The target was a type II toxin-antitoxin system death-on-curing family toxin from Pseudalkalibacillus caeni.

Target sequence: MSGFDGLERFPAIEQKAAVYHYHLAGGHCFKDGNKRTSYLAAFVFLDLNGYDLVVDDEVFTWTSALANDKTRPPFEEAVKWIKKYMCKRR

Starting binder sequence: QPPPLEDQSFDSLASLFWDALRGGGTRAGRAKKARKARTAFRAIKKNPKARRAIIKILERFSKIL

All structures and outcomes here are computed predictions, and none has been tested experimentally.

## Step 1: S62R

S62, in the binder's third helix, lay against target F4 and shared a backbone hydrogen bond with target G6. With arginine there, predicted affinity fell. No reliable pose emerged, but a long, charged side chain may have fitted this close approach poorly.

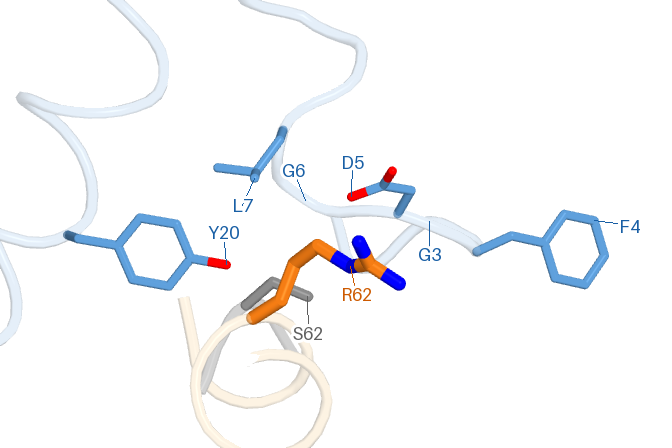
S62R near target F4, G6 and Y20, with the old side chain gray, the new one orange and target residues blue. The close-ups each come from a single predicted structure, whose polar contacts are dashed; the text counts only contacts that most of the models share.

## Step 2: F17V/L58F/S62L/K63M

Binder F17 rested on target L40 and F43, and L58 sat among target F4, Y20, A41, V44 and F45. S62 met target F4 and G6, while K63 grazed G3. The variant scored far below the running best and could not be placed confidently. Shrinking one hydrophobic contact while enlarging another may have spoiled the fit.

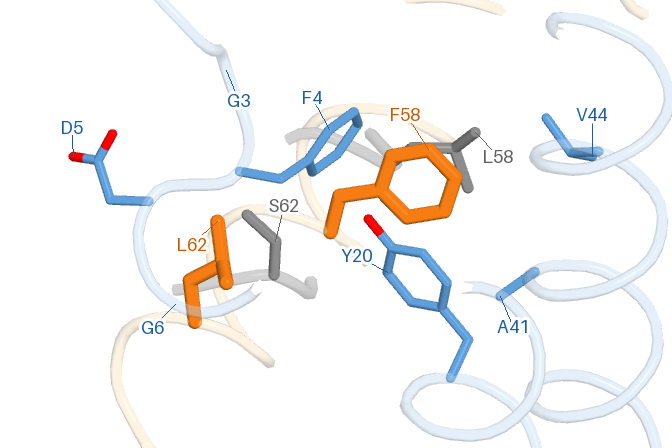
L58F and S62L near target F4, Y20, A41 and V44.

## Step 3: F10W/L21M/I55D

In the first helix, F10 covered target T37, L40, A41 and V44, and L21 brushed D56, D57 and V59. I55, in the third, touched target F4. These replacements underperformed badly in silico, leaving the pose uncertain. Tryptophan's bulk or aspartate's charge on a nonpolar surface could have been responsible.

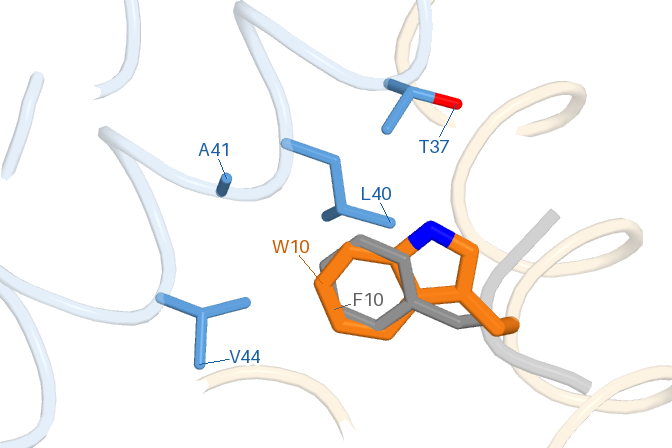
F10W near target T37, L40, A41 and V44.

## Step 4: S15A/G25N/E59R

S15 hydrogen-bonded to target R36, the loop residue G25 had no lasting contact, and E59 lay on target G3 and F4. Predicted affinity rose, and this design became the running best. A15 packed against target R36, N25 remained free, and R59 added a hydrogen bond to the backbone of target S2. That bond may have helped, although no replacement was tested alone.

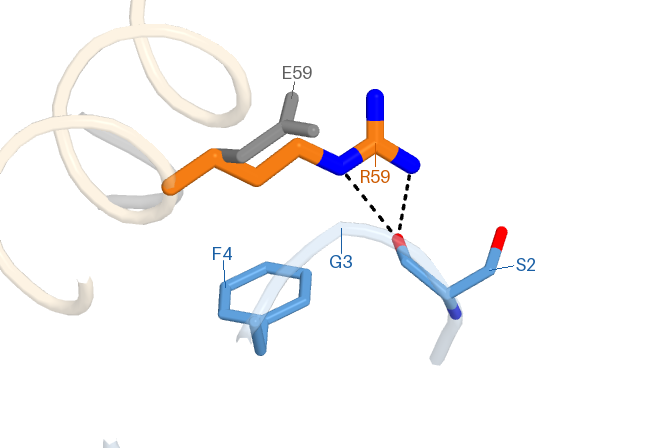
E59R near target S2, G3 and F4.

## Step 5: F10M/I64L/L65M

F10 contacted target T37, L40 and A41. At the binder's C-terminus, I64 touched target L24 and C29, and L65 touched V19, Y20 and L24. Predicted affinity dropped sharply. M10 made only glancing contact and L64 none that lasted, while M65 moved to target R9, V19 and H23. Binder D11 also lost its salt bridge to target R36. Thinner packing at both ends was a plausible cause.

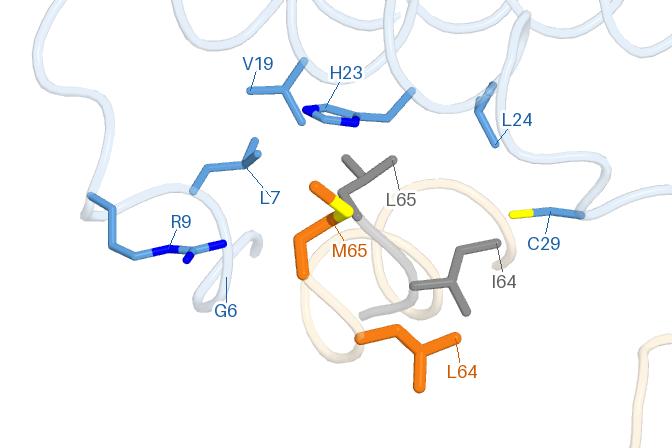
L65M and I64L near target V19, H23, L24 and C29.

## Step 6: F41V

F41, in the second helix, leaned on target V44 and D47. The valine variant outperformed the running best in silico and took its place. V41 packed against target F43 and V44, and the pose shifted: binder L21 reached target V59, and N25 reached D56 and the backbone of D57. Binder F10 lost some contacts, and D11 its salt bridge. The smaller side chain probably let the binder settle differently against the target helix.

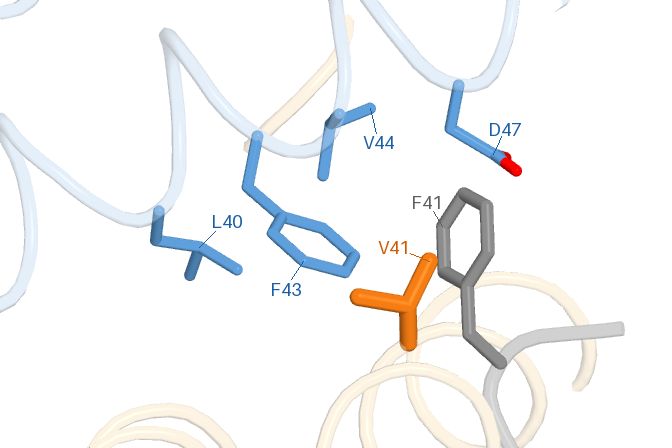
F41V near target L40, F43, V44 and D47.

## Step 7: I54F

I54, in the third helix, packed against target L40 and V44. Phenylalanine scored far below it. The ring reached target A41, V44 and L48, but binder L58 lost its contact with A41 and its backbone hydrogen bond to target Y20. The larger residue seemed to displace its neighbor.

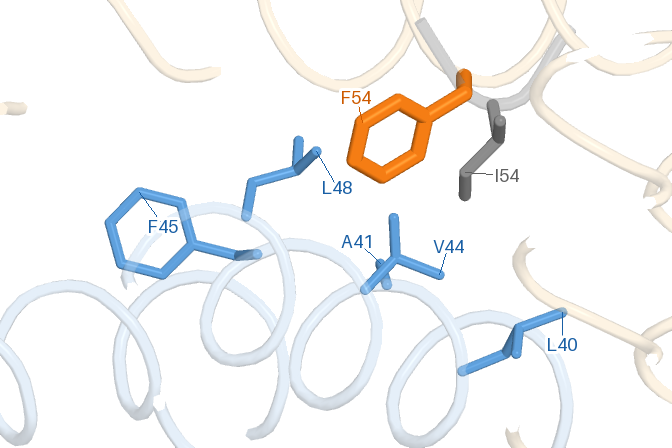
I54F near target L40, A41, V44 and L48.

## Step 8: N25G/R30K/I57V/I64M

N25 engaged target D56 and D57, R30 lay along V55 and D56, I57 touched T37, and I64 skimmed R9, F10 and V19. Predicted affinity fell steeply. In a shifted pose, G25 had no stable partner, K30 kept only target D56, and V57 and M64 made marginal contacts. Binder L21 and R38 also lost partners, suggesting a loosened hold around target residues 52 to 59.

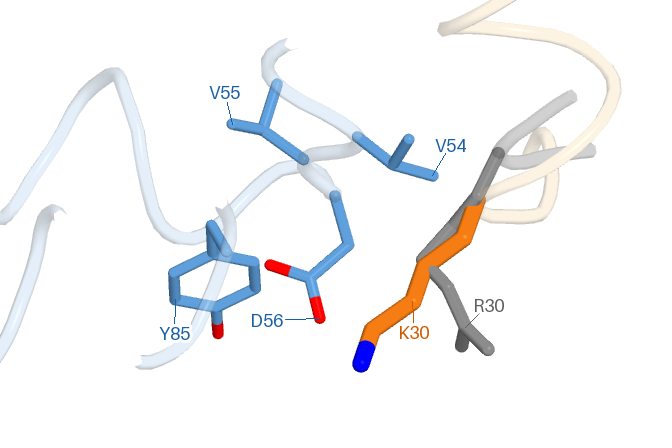
R30K near target V54, V55 and D56.

## Step 9: F17D/R38E/K45R/L65I

F17 packed against target Y39, L40 and F43. R38 touched target F43 and paired with D52, K45 paired with D47, and L65 grazed R9 and F10. The design underperformed by a wide margin in silico. As the pose moved, D17 left the hydrophobic patch and E38 lost the salt bridge. R45 paired with both target aspartates, though near R89, and I65 hydrogen-bonded to target R9 through its backbone. Placing carboxylates at a nonpolar patch and near an acidic residue likely outweighed these gains.

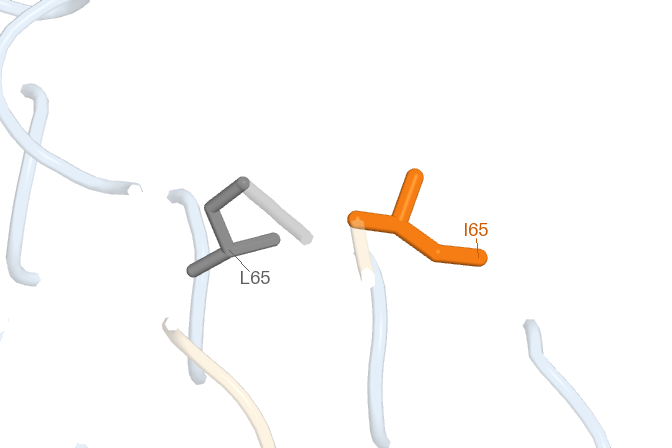
L65I, with the old binder overlaid on the new pose and no target residue near enough to draw.

## Step 10: T39R

T39, in the second helix, had no persistent target contact. Predicted affinity was essentially unchanged, and the running best was retained. R39 also stayed clear of the target, consistent with a position outside the interface.

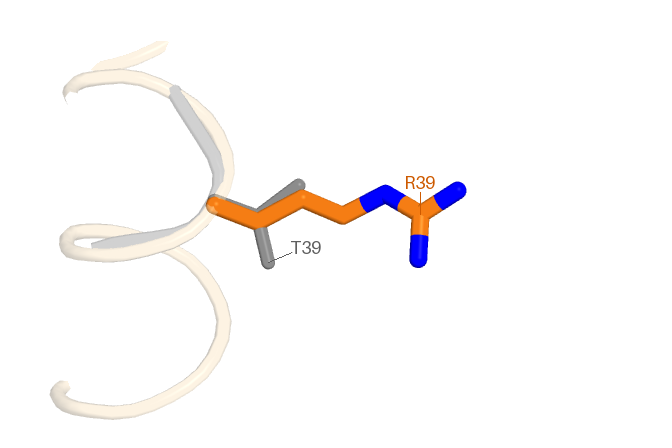
T39R, with no target residue near enough to draw.

## Step 11: N25D/I44M/K45L/L65A

N25 met target D56 and D57, I44 touched L40, K45 formed a salt bridge with D47, and L65 brushed R9 and F10. The variant scored about level with the running best and was not kept. D25 and M44 lost contact, L45 packed against target V44 and D47, and A65 touched only lightly. A shift in pose returned binder F10 to target T37 and A41, perhaps offsetting the losses.

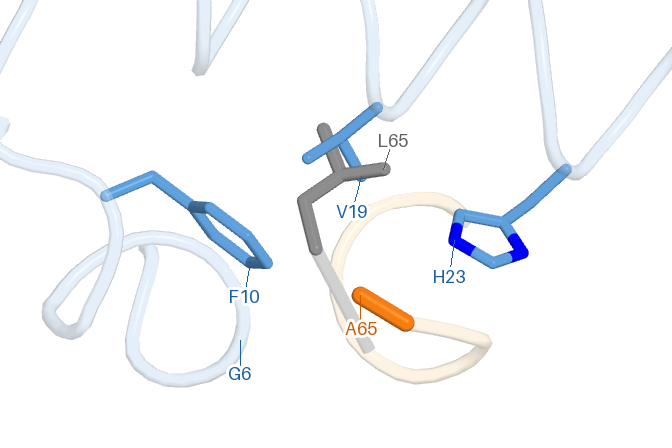
L65A near target G6, F10, V19 and H23, with the old binder overlaid on the new pose.

## Step 12: W18F/R22L/I54Y

W18 spanned target R36, Y39, F60 and T63, R22 lay on F60, and I54 on L40 and V44. Predicted affinity fell heavily, with no dependable pose. Tyrosine may have crowded position 54 as phenylalanine had, and the smaller ring at 18 may have covered less surface.

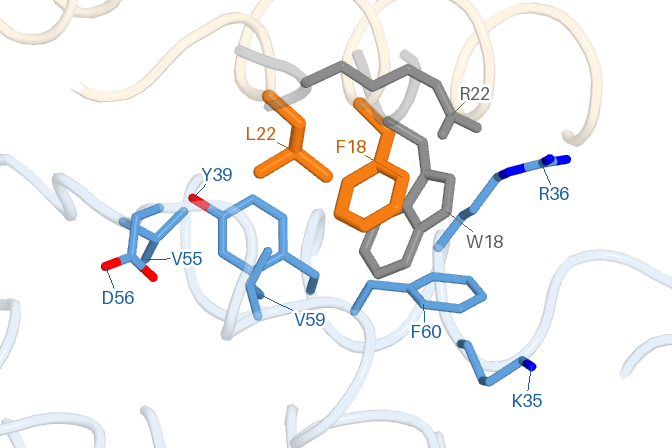
W18F and R22L near target R36, Y39 and F60.

## Step 13: F17I/N25H/V41F/L58I

F17 sat on target Y39, L40 and F43, N25 on D56 and D57, V41 on F43 and V44, and L58 on Y20 and A41. This combination scored far below the running best, and its placement was unresolved. It undid the favorable change of step 6 and put beta-branched residues at two packed sites, any of which could have hurt.

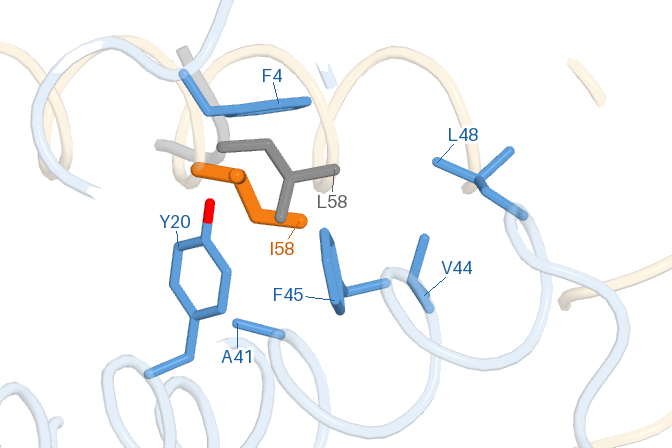
L58I near target Y20, A41 and V44.

## Step 14: F17W

Here F17, resting on target Y39, L40 and F43, was replaced alone. Tryptophan greatly underperformed in silico and gave no trustworthy pose. Since variants carrying valine, aspartate or isoleucine here had also fared poorly, albeit with other replacements, the site appeared to suit the size and shape of phenylalanine.

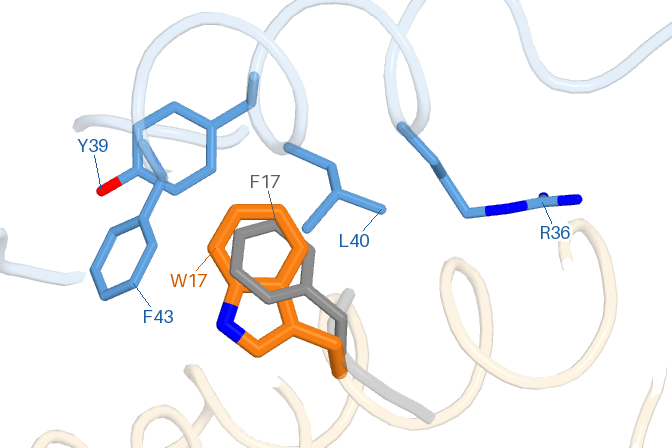
F17W near target Y39, L40 and F43.

## Step 15: I57E/F61Y/L65V

I57 touched target T37, F61 packed against Y20 and L24, and L65 skimmed R9 and F10. Predicted affinity declined markedly. Y61 kept both partners and V65 reached target R9 and V19, but E57 lost contact. The pose shifted, drawing binder L21 and N25 away from target V59, D56 and D57. Added polarity on the helix's hydrophobic face may have been the cause.

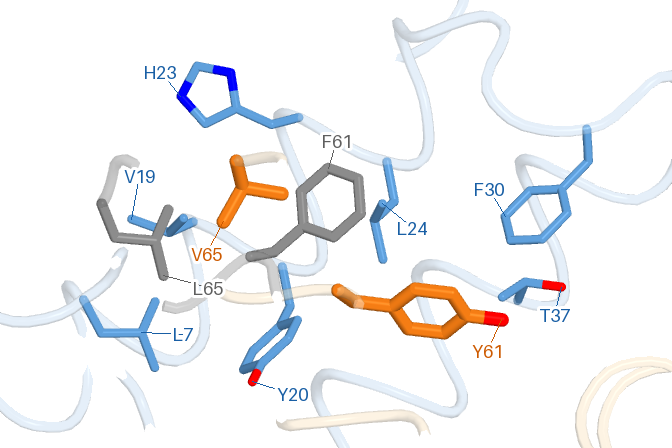
L65V and F61Y near target V19, Y20 and L24, with the old binder overlaid on the new pose.

## Step 16: D19E/A34F/S62R/I64L

D19 had no regular partner. A34 lightly touched target L53 and V54, S62 grazed Y20, and I64 grazed R9, F10 and V19. The variant scored above the running best and replaced it. F34 packed against target F43, D52 and V54, and L64 against V19 and H23, while E19 and R62 made little or no contact. The added packing plausibly outweighed the loss of binder R38's salt bridge, though the contributions were not separated. S62R, unfavorable in step 1, may have been tolerated because position 62 no longer pressed against the target.

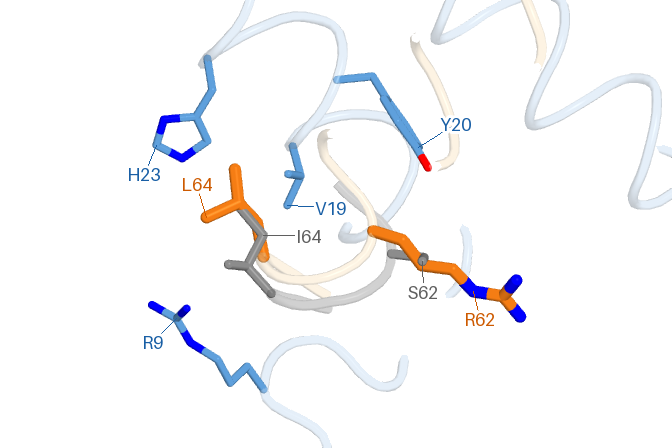
I64L and S62R near target V19, Y20 and H23.

## Step 17: I54F

In the new running best, I54 still lay on target L40 and V44. With phenylalanine, predicted affinity again fell sharply. F54 added target A41, but binder L58 once more lost that contact and its hydrogen bond to target Y20, supporting the inference of crowding.

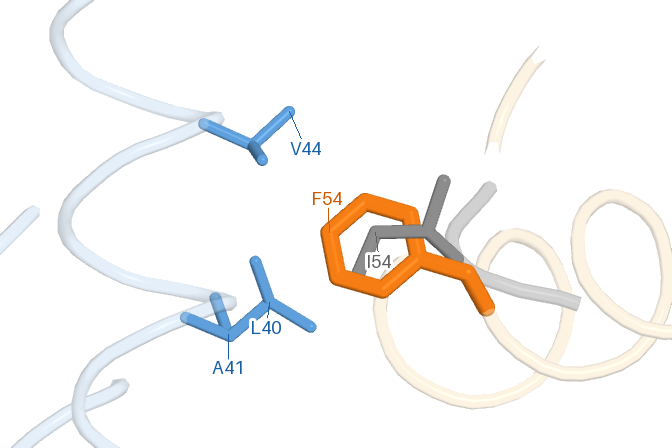
I54F near target L40, A41 and V44.

## Step 18: D11N/N25Q/R30V/I57H

D11 brushed target R36 and I57 packed against F30. N25 and R30 both touched target D56 and hydrogen-bonded to the backbone of D57 and V54, respectively. The design scored far below the running best, without a credible pose. Valine could not have made arginine's side-chain hydrogen bond, and histidine may have been too polar for position 57.

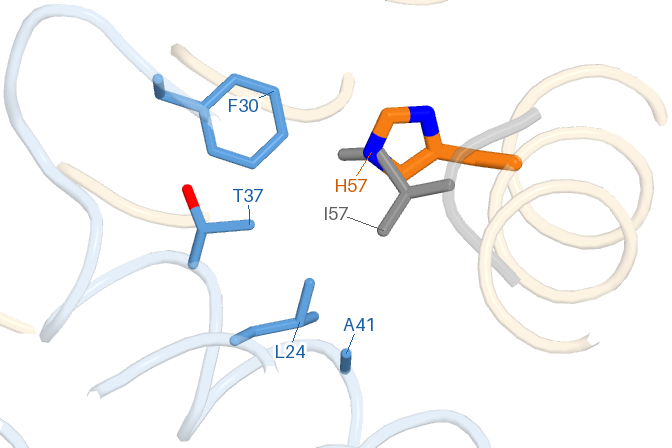
I57H near target L24, F30, T37 and A41.

## The final design

The best design overall came from step 16 and carried S15A/D19E/G25N/A34F/F41V/E59R/S62R/I64L. It far outperformed the start in silico, with a confidently predicted interface.

Final binder sequence: QPPPLEDQSFDSLAALFWEALRGGNTRAGRAKKFRKARTAVRAIKKNPKARRAIIKILRRFRKLL

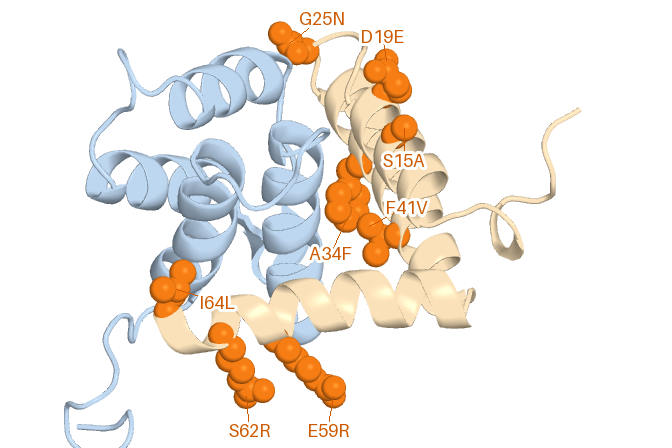
The final complex, with the target pale blue, the binder pale orange and side chains that differ from the start as orange spheres.

The predictions favored a broad, closely fitted hydrophobic surface. Target Y39, L40, F43 and V44 were best met by phenylalanine at binder position 17 and compact aliphatic residues at 41 and 54. Binder W18 and L21 extended the surface to target F60, and F34 covered target F43 and V54. Nonpolar residues at 57, 58, 61, 64 and 65 lined the region around target V19, Y20, L24 and F30, with the backbone of L58 bonded to Y20. At the rim, N25 and R30 supplied hydrogen bonds to the target backbone, while individual salt bridges appeared expendable.

The clearest things to avoid, in these predictions, were tryptophan at binder position 17 and aromatic rings at 41 or 54. Acidic residues on the hydrophobic face were also disfavored, although they were tested only alongside other replacements.